# Minibinder variants against a Phyllobacterium DUF982 domain-containing protein

Target sequence: MSMEFPSVTIQTYHSGKSRNVTSVPEAAEVLLMNWPVHDGAKLKVARQLCLDALDGKTTITQARAAFIEAAKEAGVFVDYSKRR

Starting binder: MKEEEALKKLVEIFREYANNNEEIVNRGARLLSNVLDYFVEEEPGLYTPEELGKFLGYIAVLVLIQSDKIKISPEEAEELIKKFMKAVKEVFQ

This is the structural model for those sequences.
Amino acid sequence: MSMEFPSVTIQTYHSGKSRNVTSVPEAAEVLLMNWPVHDGAKLKVARQLCLDALDGKTTITQARAAFIEAAKEAGVFVDYSKRR
Amino acid sequence: MKEEEALKKLVEIFREYANNNEEIVNRGARLLSNVLDYFVEEEPGLYTPEELGKFLGYIAVLVLIQSDKIKISPEEAEELIKKFMKAVKEVFQ
Repeated sequence: MSMEFPSVTIQTYHSGKSRNVTSVPEAAEVLLMNWPVHDGAKLKVARQLCLDALDGKTTITQARAAFIEAAKEAGVFVDYSKRR
Repeated sequence: MKEEEALKKLVEIFREYANNNEEIVNRGARLLSNVLDYFVEEEPGLYTPEELGKFLGYIAVLVLIQSDKIKISPEEAEELIKKFMKAVKEVFQ
């Protein structure tokens, strides 16, 4: 029951591999330690909302949405629409 | 309690960079505690102590930047992160 959310798949910029992100702490880690760009309006918002969610100041859902927008901004968002 | 010992050390380091601003220190302490608890209790072994310290250091730097009351240079941020990495490694080794 921690800070988990439905997975968001991103392409890791440096390796070309993908990673499934399933929690606010994990999203914060990726945004801070392994993000392909050093600035961006959506990146700034995602970092803020992930921190706010960690602090209980906003919802996990809002943090996840911001993370997705940052991933789209950086060009690493994987839109998982194919059949399994 | 290694988590409590680590948190105490990290907050002591962080307070120095936060210029003893209690609002900033209290927020940093809460965030560091929550992240530390998550990766020690919910995801044990996901990070080495050094990696966990680096991540916690980035959290601390972001808190400072978001405060809009603290100027921190890239060199100061790197120094803070290295101190966090050392402290976490020492406690969890």

All structures and outcomes here were predicted computationally, and none has been tested experimentally.

## Y to K at position 47

Mutating Y to K at binder position 47 was favored by the calculation. In this loop, Y47 had hydrogen-bonded to target E29 and rested against it. Lysine stayed against E29 and formed a salt bridge, so complementary charge probably explained the gain. This variant became the parent sequence.

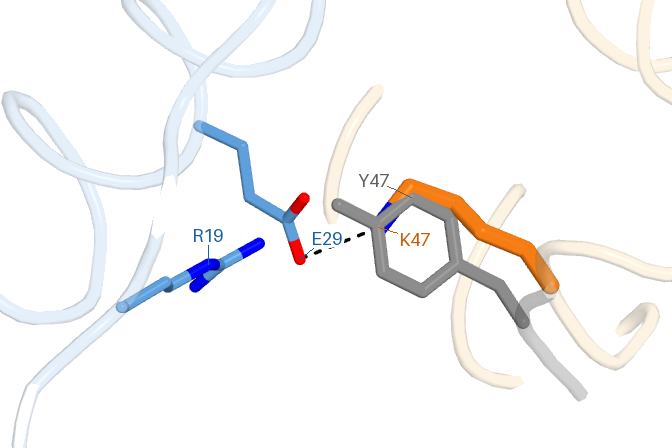
Y to K at position 47, with the old side chain gray, the new one orange, and target R19 and E29 blue. These views use one predicted model apiece and draw its polar contacts as dashes; the text goes by what most predictions agree on, which may be fewer bonds.

## L to F at position 31

L to F at position 31, in helix 2, underperformed badly in silico and was dropped. Leucine had nestled against target L51, L54 and D55, whereas the mutant could not be placed reliably on the target. The ring may have been too bulky, though there were no dependable contacts to confirm that.

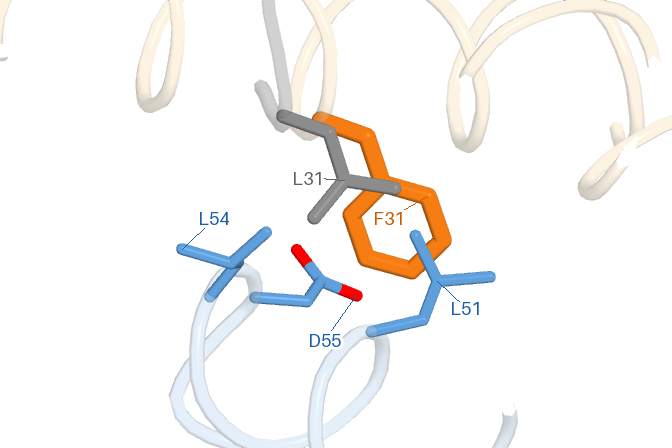
L to F at position 31, with target L51, L54 and D55.

## E to K at position 43

Changing E to K at position 43 was predicted to strengthen binding. The loop glutamate had sat near target E4, putting like charges together. Lysine replaced that likely repulsion with a salt bridge, and K43 joined K47 in the parent sequence.

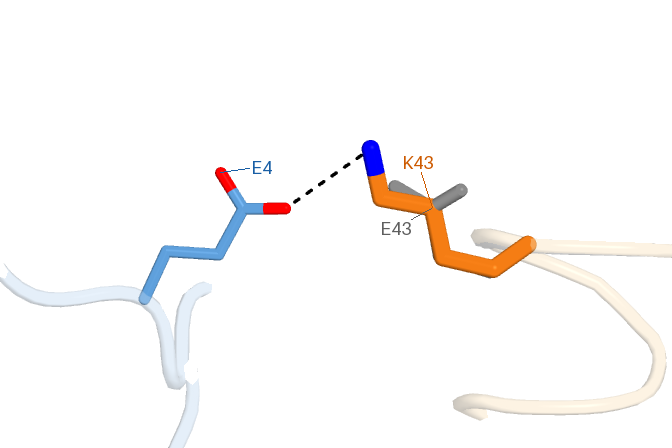
E to K at position 43, beside target E4.

## E to K at position 42

E to K at position 42 made no appreciable difference to the prediction and was not kept. From helix 2, E42 had touched target M1 and hydrogen-bonded to its backbone, while lysine found no lasting partner. Chain ends are often mobile, which may be why these contacts seemed dispensable.

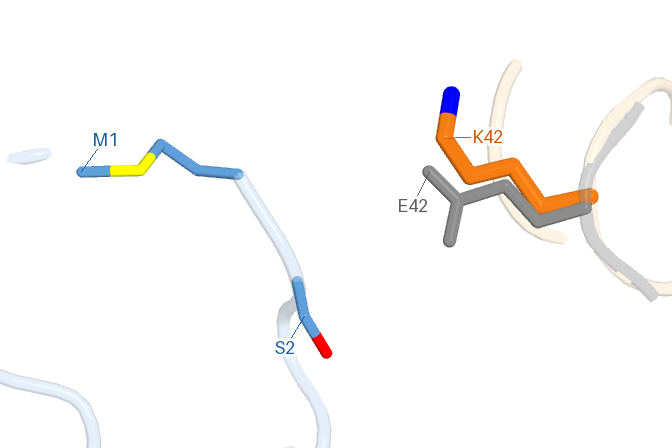
E to K at position 42, with target M1 and S2.

## K to Y at position 43

The variant with K to Y at position 43 performed on a par with the parent sequence in silico, so K43 stayed. Tyrosine traded the salt bridge to target E4 for a hydrogen bond and packing, and binder Y38 stopped resting on target S23. Since a neutral residue served equally well, the earlier gain may have come largely from removing the negative charge.

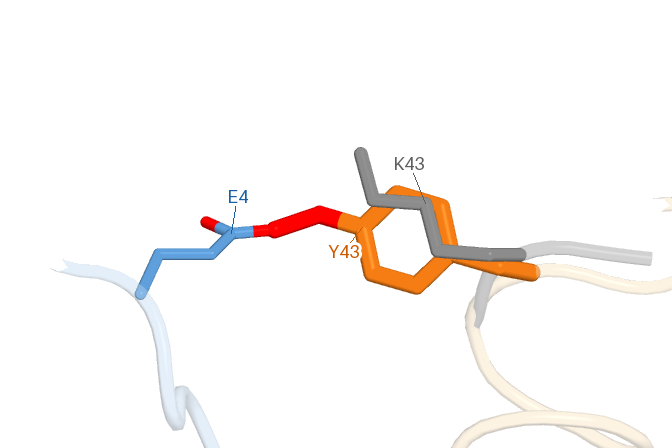
K to Y at position 43, beside target E4.

## K to G at position 47

The calculation disfavored K to G at position 47, and lysine was retained. Glycine gave up both the salt bridge and the packing with target E29, and binder Y38 lost hold of target S23. New contacts from binder V63 and Q66 to target L51 evidently did not compensate. Besides leaving E29 without its charged partner, glycine may have loosened the loop.

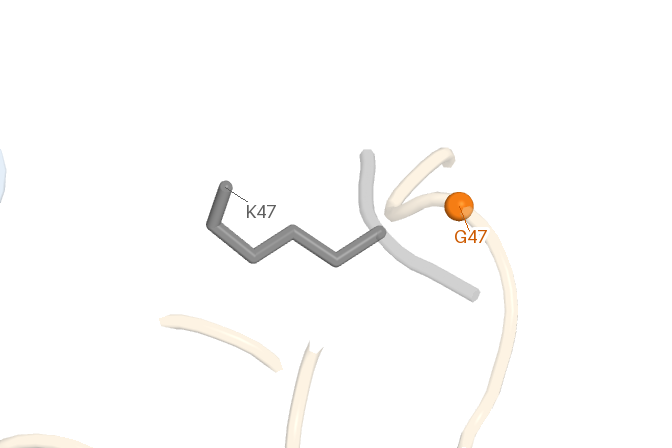
K to G at position 47, with the old binder overlaid on the new pose and no target residue near enough to draw.

## E to R at position 42

Predicted binding was essentially unchanged by E to R at position 42, so E42 remained. Arginine preserved the hydrogen bond to the backbone of target M1 but not the packing against it. With glutamate, lysine and arginine all comparable, charge appeared unimportant here.

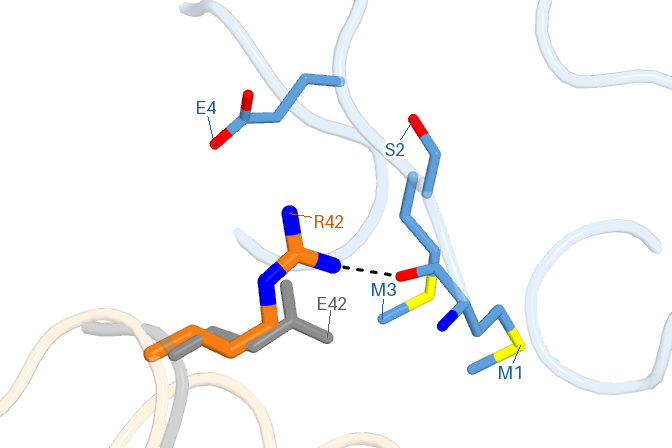
E to R at position 42, with target M1, S2, M3 and E4.

## R to Y at position 30

R to Y at position 30, in helix 2, was predicted to weaken binding and was set aside. Arginine had formed a salt bridge with target D55, although it also lay near the positive target K57. Tyrosine merely leaned on D55, suggesting that the salt bridge was worth more than any relief from repulsion.

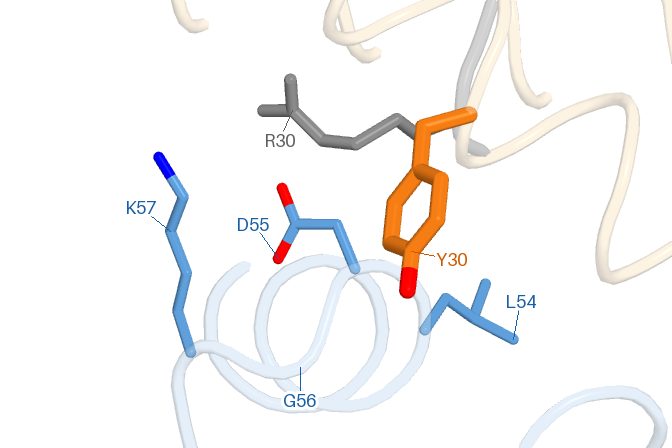
R to Y at position 30, with target L54, D55, G56 and K57.

## L to N at position 31

With L to N at position 31, the binder underperformed in silico, and the parent sequence kept its leucine. Asparagine still touched target L51 and L54, and it hydrogen-bonded to the D55 backbone where leucine had packed. Binder R30 and V63 also gained packing on target D55 and L51, respectively. The cost of taking a polar amide out of water and setting it against leucines probably outweighed these additions.

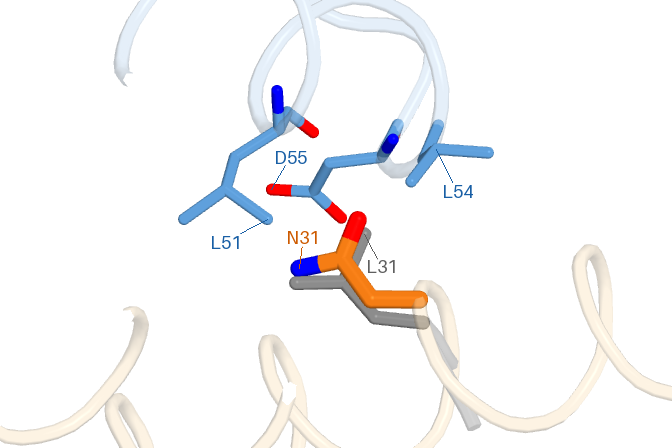
L to N at position 31, with target L51, L54 and D55.

## R to F at position 27

Mutating R to F at position 27 was disfavored by the calculation and went no further. From helix 2, arginine had made salt bridges to target D52 and D55. Phenylalanine lay against target L51 and D55 but offered the acids no countercharge, the likely reason for the loss. Elsewhere, binder R30 and F55 gained packing on target D55 and P25, while binder Y38 lost its packing on target S23.

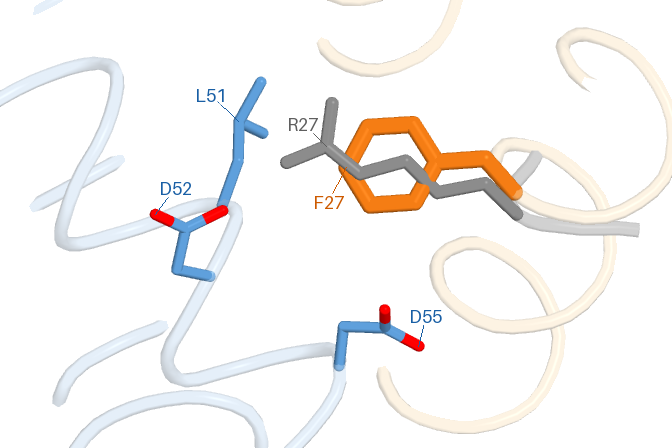
R to F at position 27, with target L51, D52 and D55.

## L to F at position 31, with K43 present

Repeated in the parent sequence that now carried K43, L to F at position 31 was strongly disfavored by the calculation and again discarded. No trustworthy arrangement replaced leucine's fit against target L51, L54 and D55. The loop mutation thus did not make the ring tolerable.

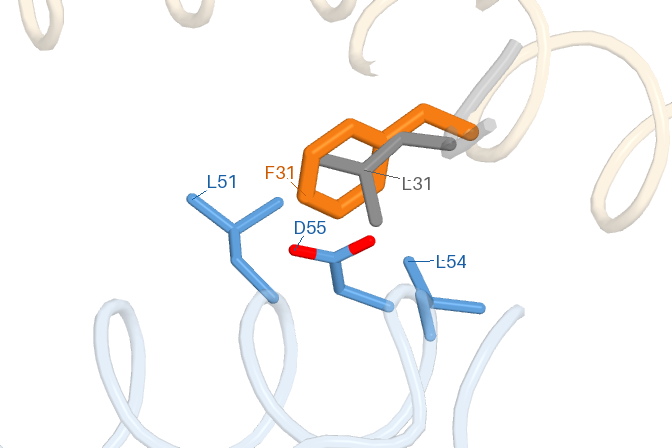
L to F at position 31, shown with target L51, L54 and D55.

## L to H at position 31

L to H at position 31 was predicted to weaken binding greatly and was rejected. Histidine touched target L51 and D55 and hydrogen-bonded to D55, but lost L54. The binder shifted, breaking the salt bridges from its R27 to target D52 and D55 and the hydrogen bond from its N34 to the target L54 backbone. Together with the phenylalanine result, this suggested that a rigid ring could not fit without disturbing its neighbors.

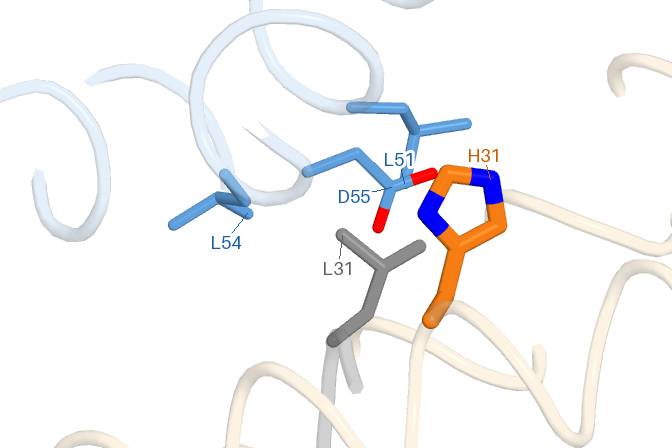
L to H at position 31, with target L51, L54 and D55.

## L to I at position 31

The variant with L to I at position 31 outperformed the parent sequence in silico and replaced it. Isoleucine met the same target residues as leucine, L51, L54 and D55, while binder I59 gained contact with target L32. Branching nearer the backbone may have given a snugger hydrophobic fit, though the contacts alone did not establish why.

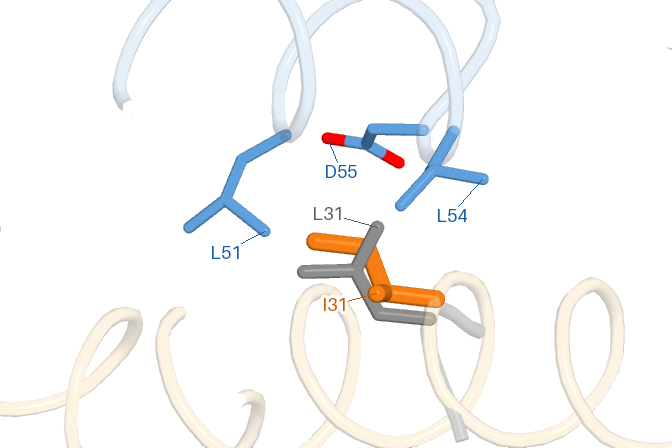
L to I at position 31, with target L51, L54 and D55.

## I to V at position 31

The calculation was indifferent to I to V at position 31, so I31 stayed. Valine still reached target L51, L54 and D55. Binder I59 lost contact with L51, while binder R27 and V63 gained it. Valine shares isoleucine's branching at the beta carbon, so that shape may have mattered more than the extra carbon.

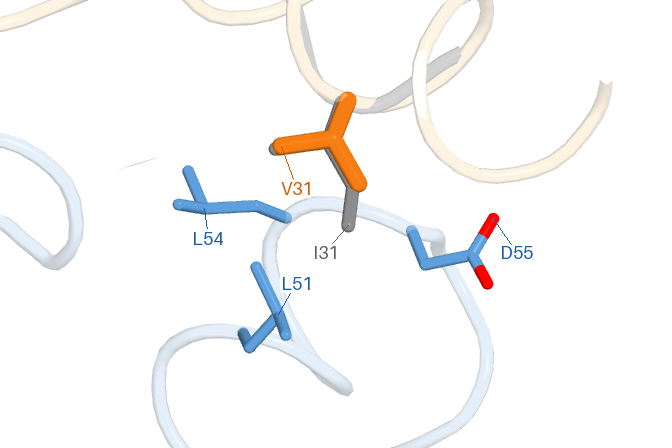
I to V at position 31, with target L51, L54 and D55.

## Y to P at position 38

Y to P at position 38 underperformed by a wide margin in silico and was abandoned. Tyrosine had covered target M3, E4, S23 and P25 and hydrogen-bonded to S23, whereas proline only grazed target M1 and S2.

Binder K47 also lost its salt bridge to target E29, and binder F39 and K54 came away from target P25 and M33. New contacts from binder V63 and Q66 around target K44, R47 and L51 did not make up for this. Proline lacks the backbone NH that a helix relies on, so it probably distorted helix 2 as well as removing a broad contact surface.

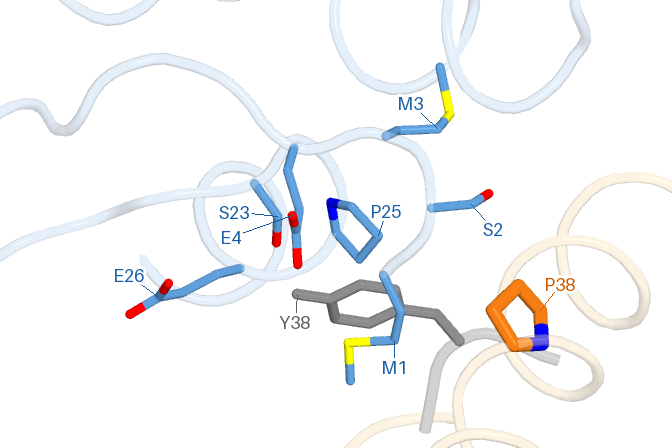
Y to P at position 38, with target M1 through E4, S23, P25 and E26.

## F to A at position 55

Changing F to A at position 55, in helix 3, was predicted to strengthen binding, and the mutation entered the parent sequence. Phenylalanine had lain against target A28, E29 and M33, of which alanine kept only E29.

Binder V35, K43 and Y58 gained packing on target P25, E4 and E29, respectively. Meanwhile, binder Y38 lost its hydrogen bond to target S23, and binder K54 and I59 parted from target M33 and L32. Removing the ring may have let the helices settle more comfortably, although this mix of gains and losses left the cause uncertain.

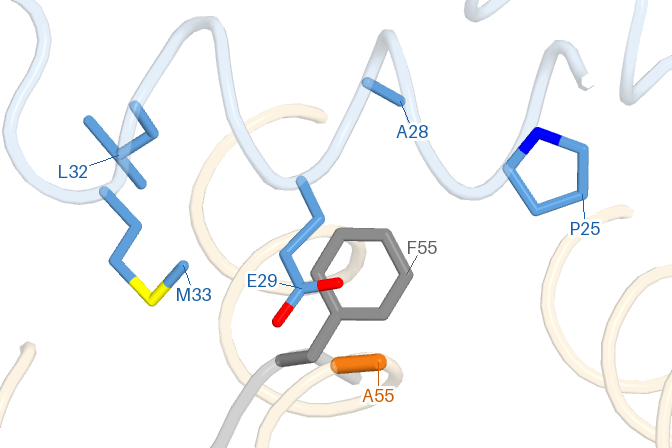
F to A at position 55, with target P25, A28, E29, L32 and M33.

## D to K at position 37

D to K at position 37 was neutral in silico and was not adopted. Neither side chain made a persistent contact with the target from this spot on helix 2, so the charge reversal presumably had little to act on.

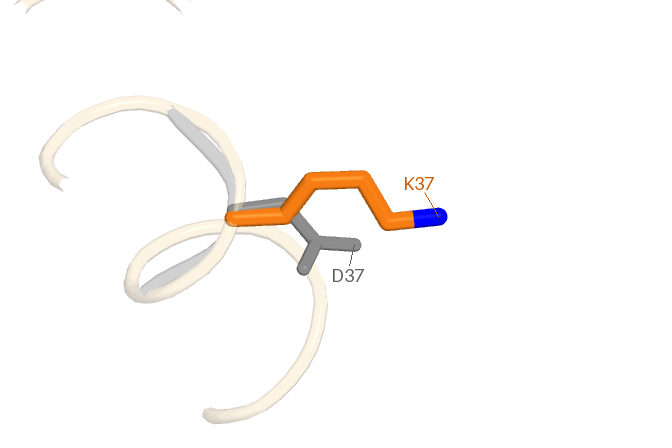
D to K at position 37, with no target residue near enough to draw.

## F to Y at position 39

Predicted binding held level with F to Y at position 39, and the parent sequence kept F39. Either ring rested on target P25 from helix 2. The added hydroxyl found no hydrogen-bond partner on the target, consistent with the ring doing the work.

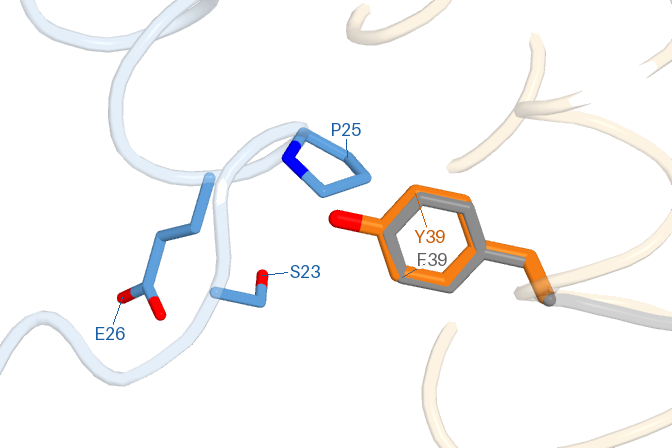
F to Y at position 39, with target S23, P25 and E26.

## The resulting design

Best sequence overall: MKEEEALKKLVEIFREYANNNEEIVNRGARILSNVLDYFVEEKPGLKTPEELGKALGYIAVLVLIQSDKIKISPEEAEELIKKFMKAVKEVFQ

This design combined L to I at position 31, E to K at position 43, Y to K at position 47 and F to A at position 55. It far outperformed the starting binder in silico, and its interface was predicted with confidence.

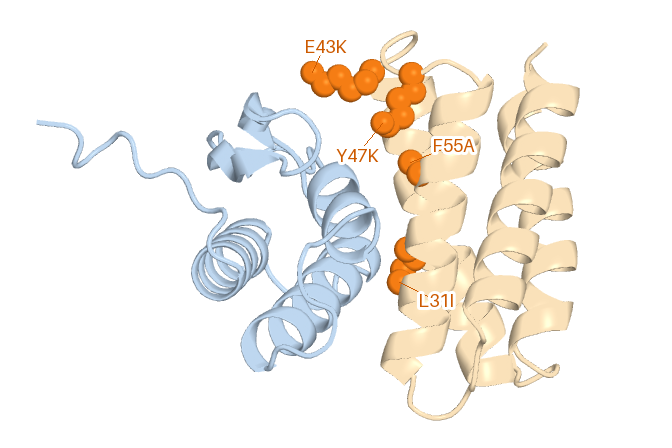
The final complex, with the target pale blue, the binder pale orange and the side chains that differ from the start as orange spheres.

## What this target wants from a binder

The predictions favored positive side chains facing the target's acids: binder R27 at target D52 and D55, R30 at D55, and K47 at E29. Opposite target E4, lysine and tyrosine both served at binder position 43. Charge mattered little at binder positions 37 and 42.

Against target L51 and L54, the calculation preferred a compact, beta-branched hydrophobic residue at binder position 31, either isoleucine or valine. Binder Y38 and an aromatic residue at 39 covered target P25, while alanine was favored over phenylalanine at 55. In the final model, binder Y58, I59, V61, L62 and V63 extended the hydrophobic surface, N34 and Q66 hydrogen-bonded to the target backbone, and D68 paired with target K44, though none of these was varied.

The predictions argued against a ring or a polar side chain at binder position 31, proline at 38, glutamate at 43, glycine at 47, and aromatic replacements for the arginines at 27 and 30.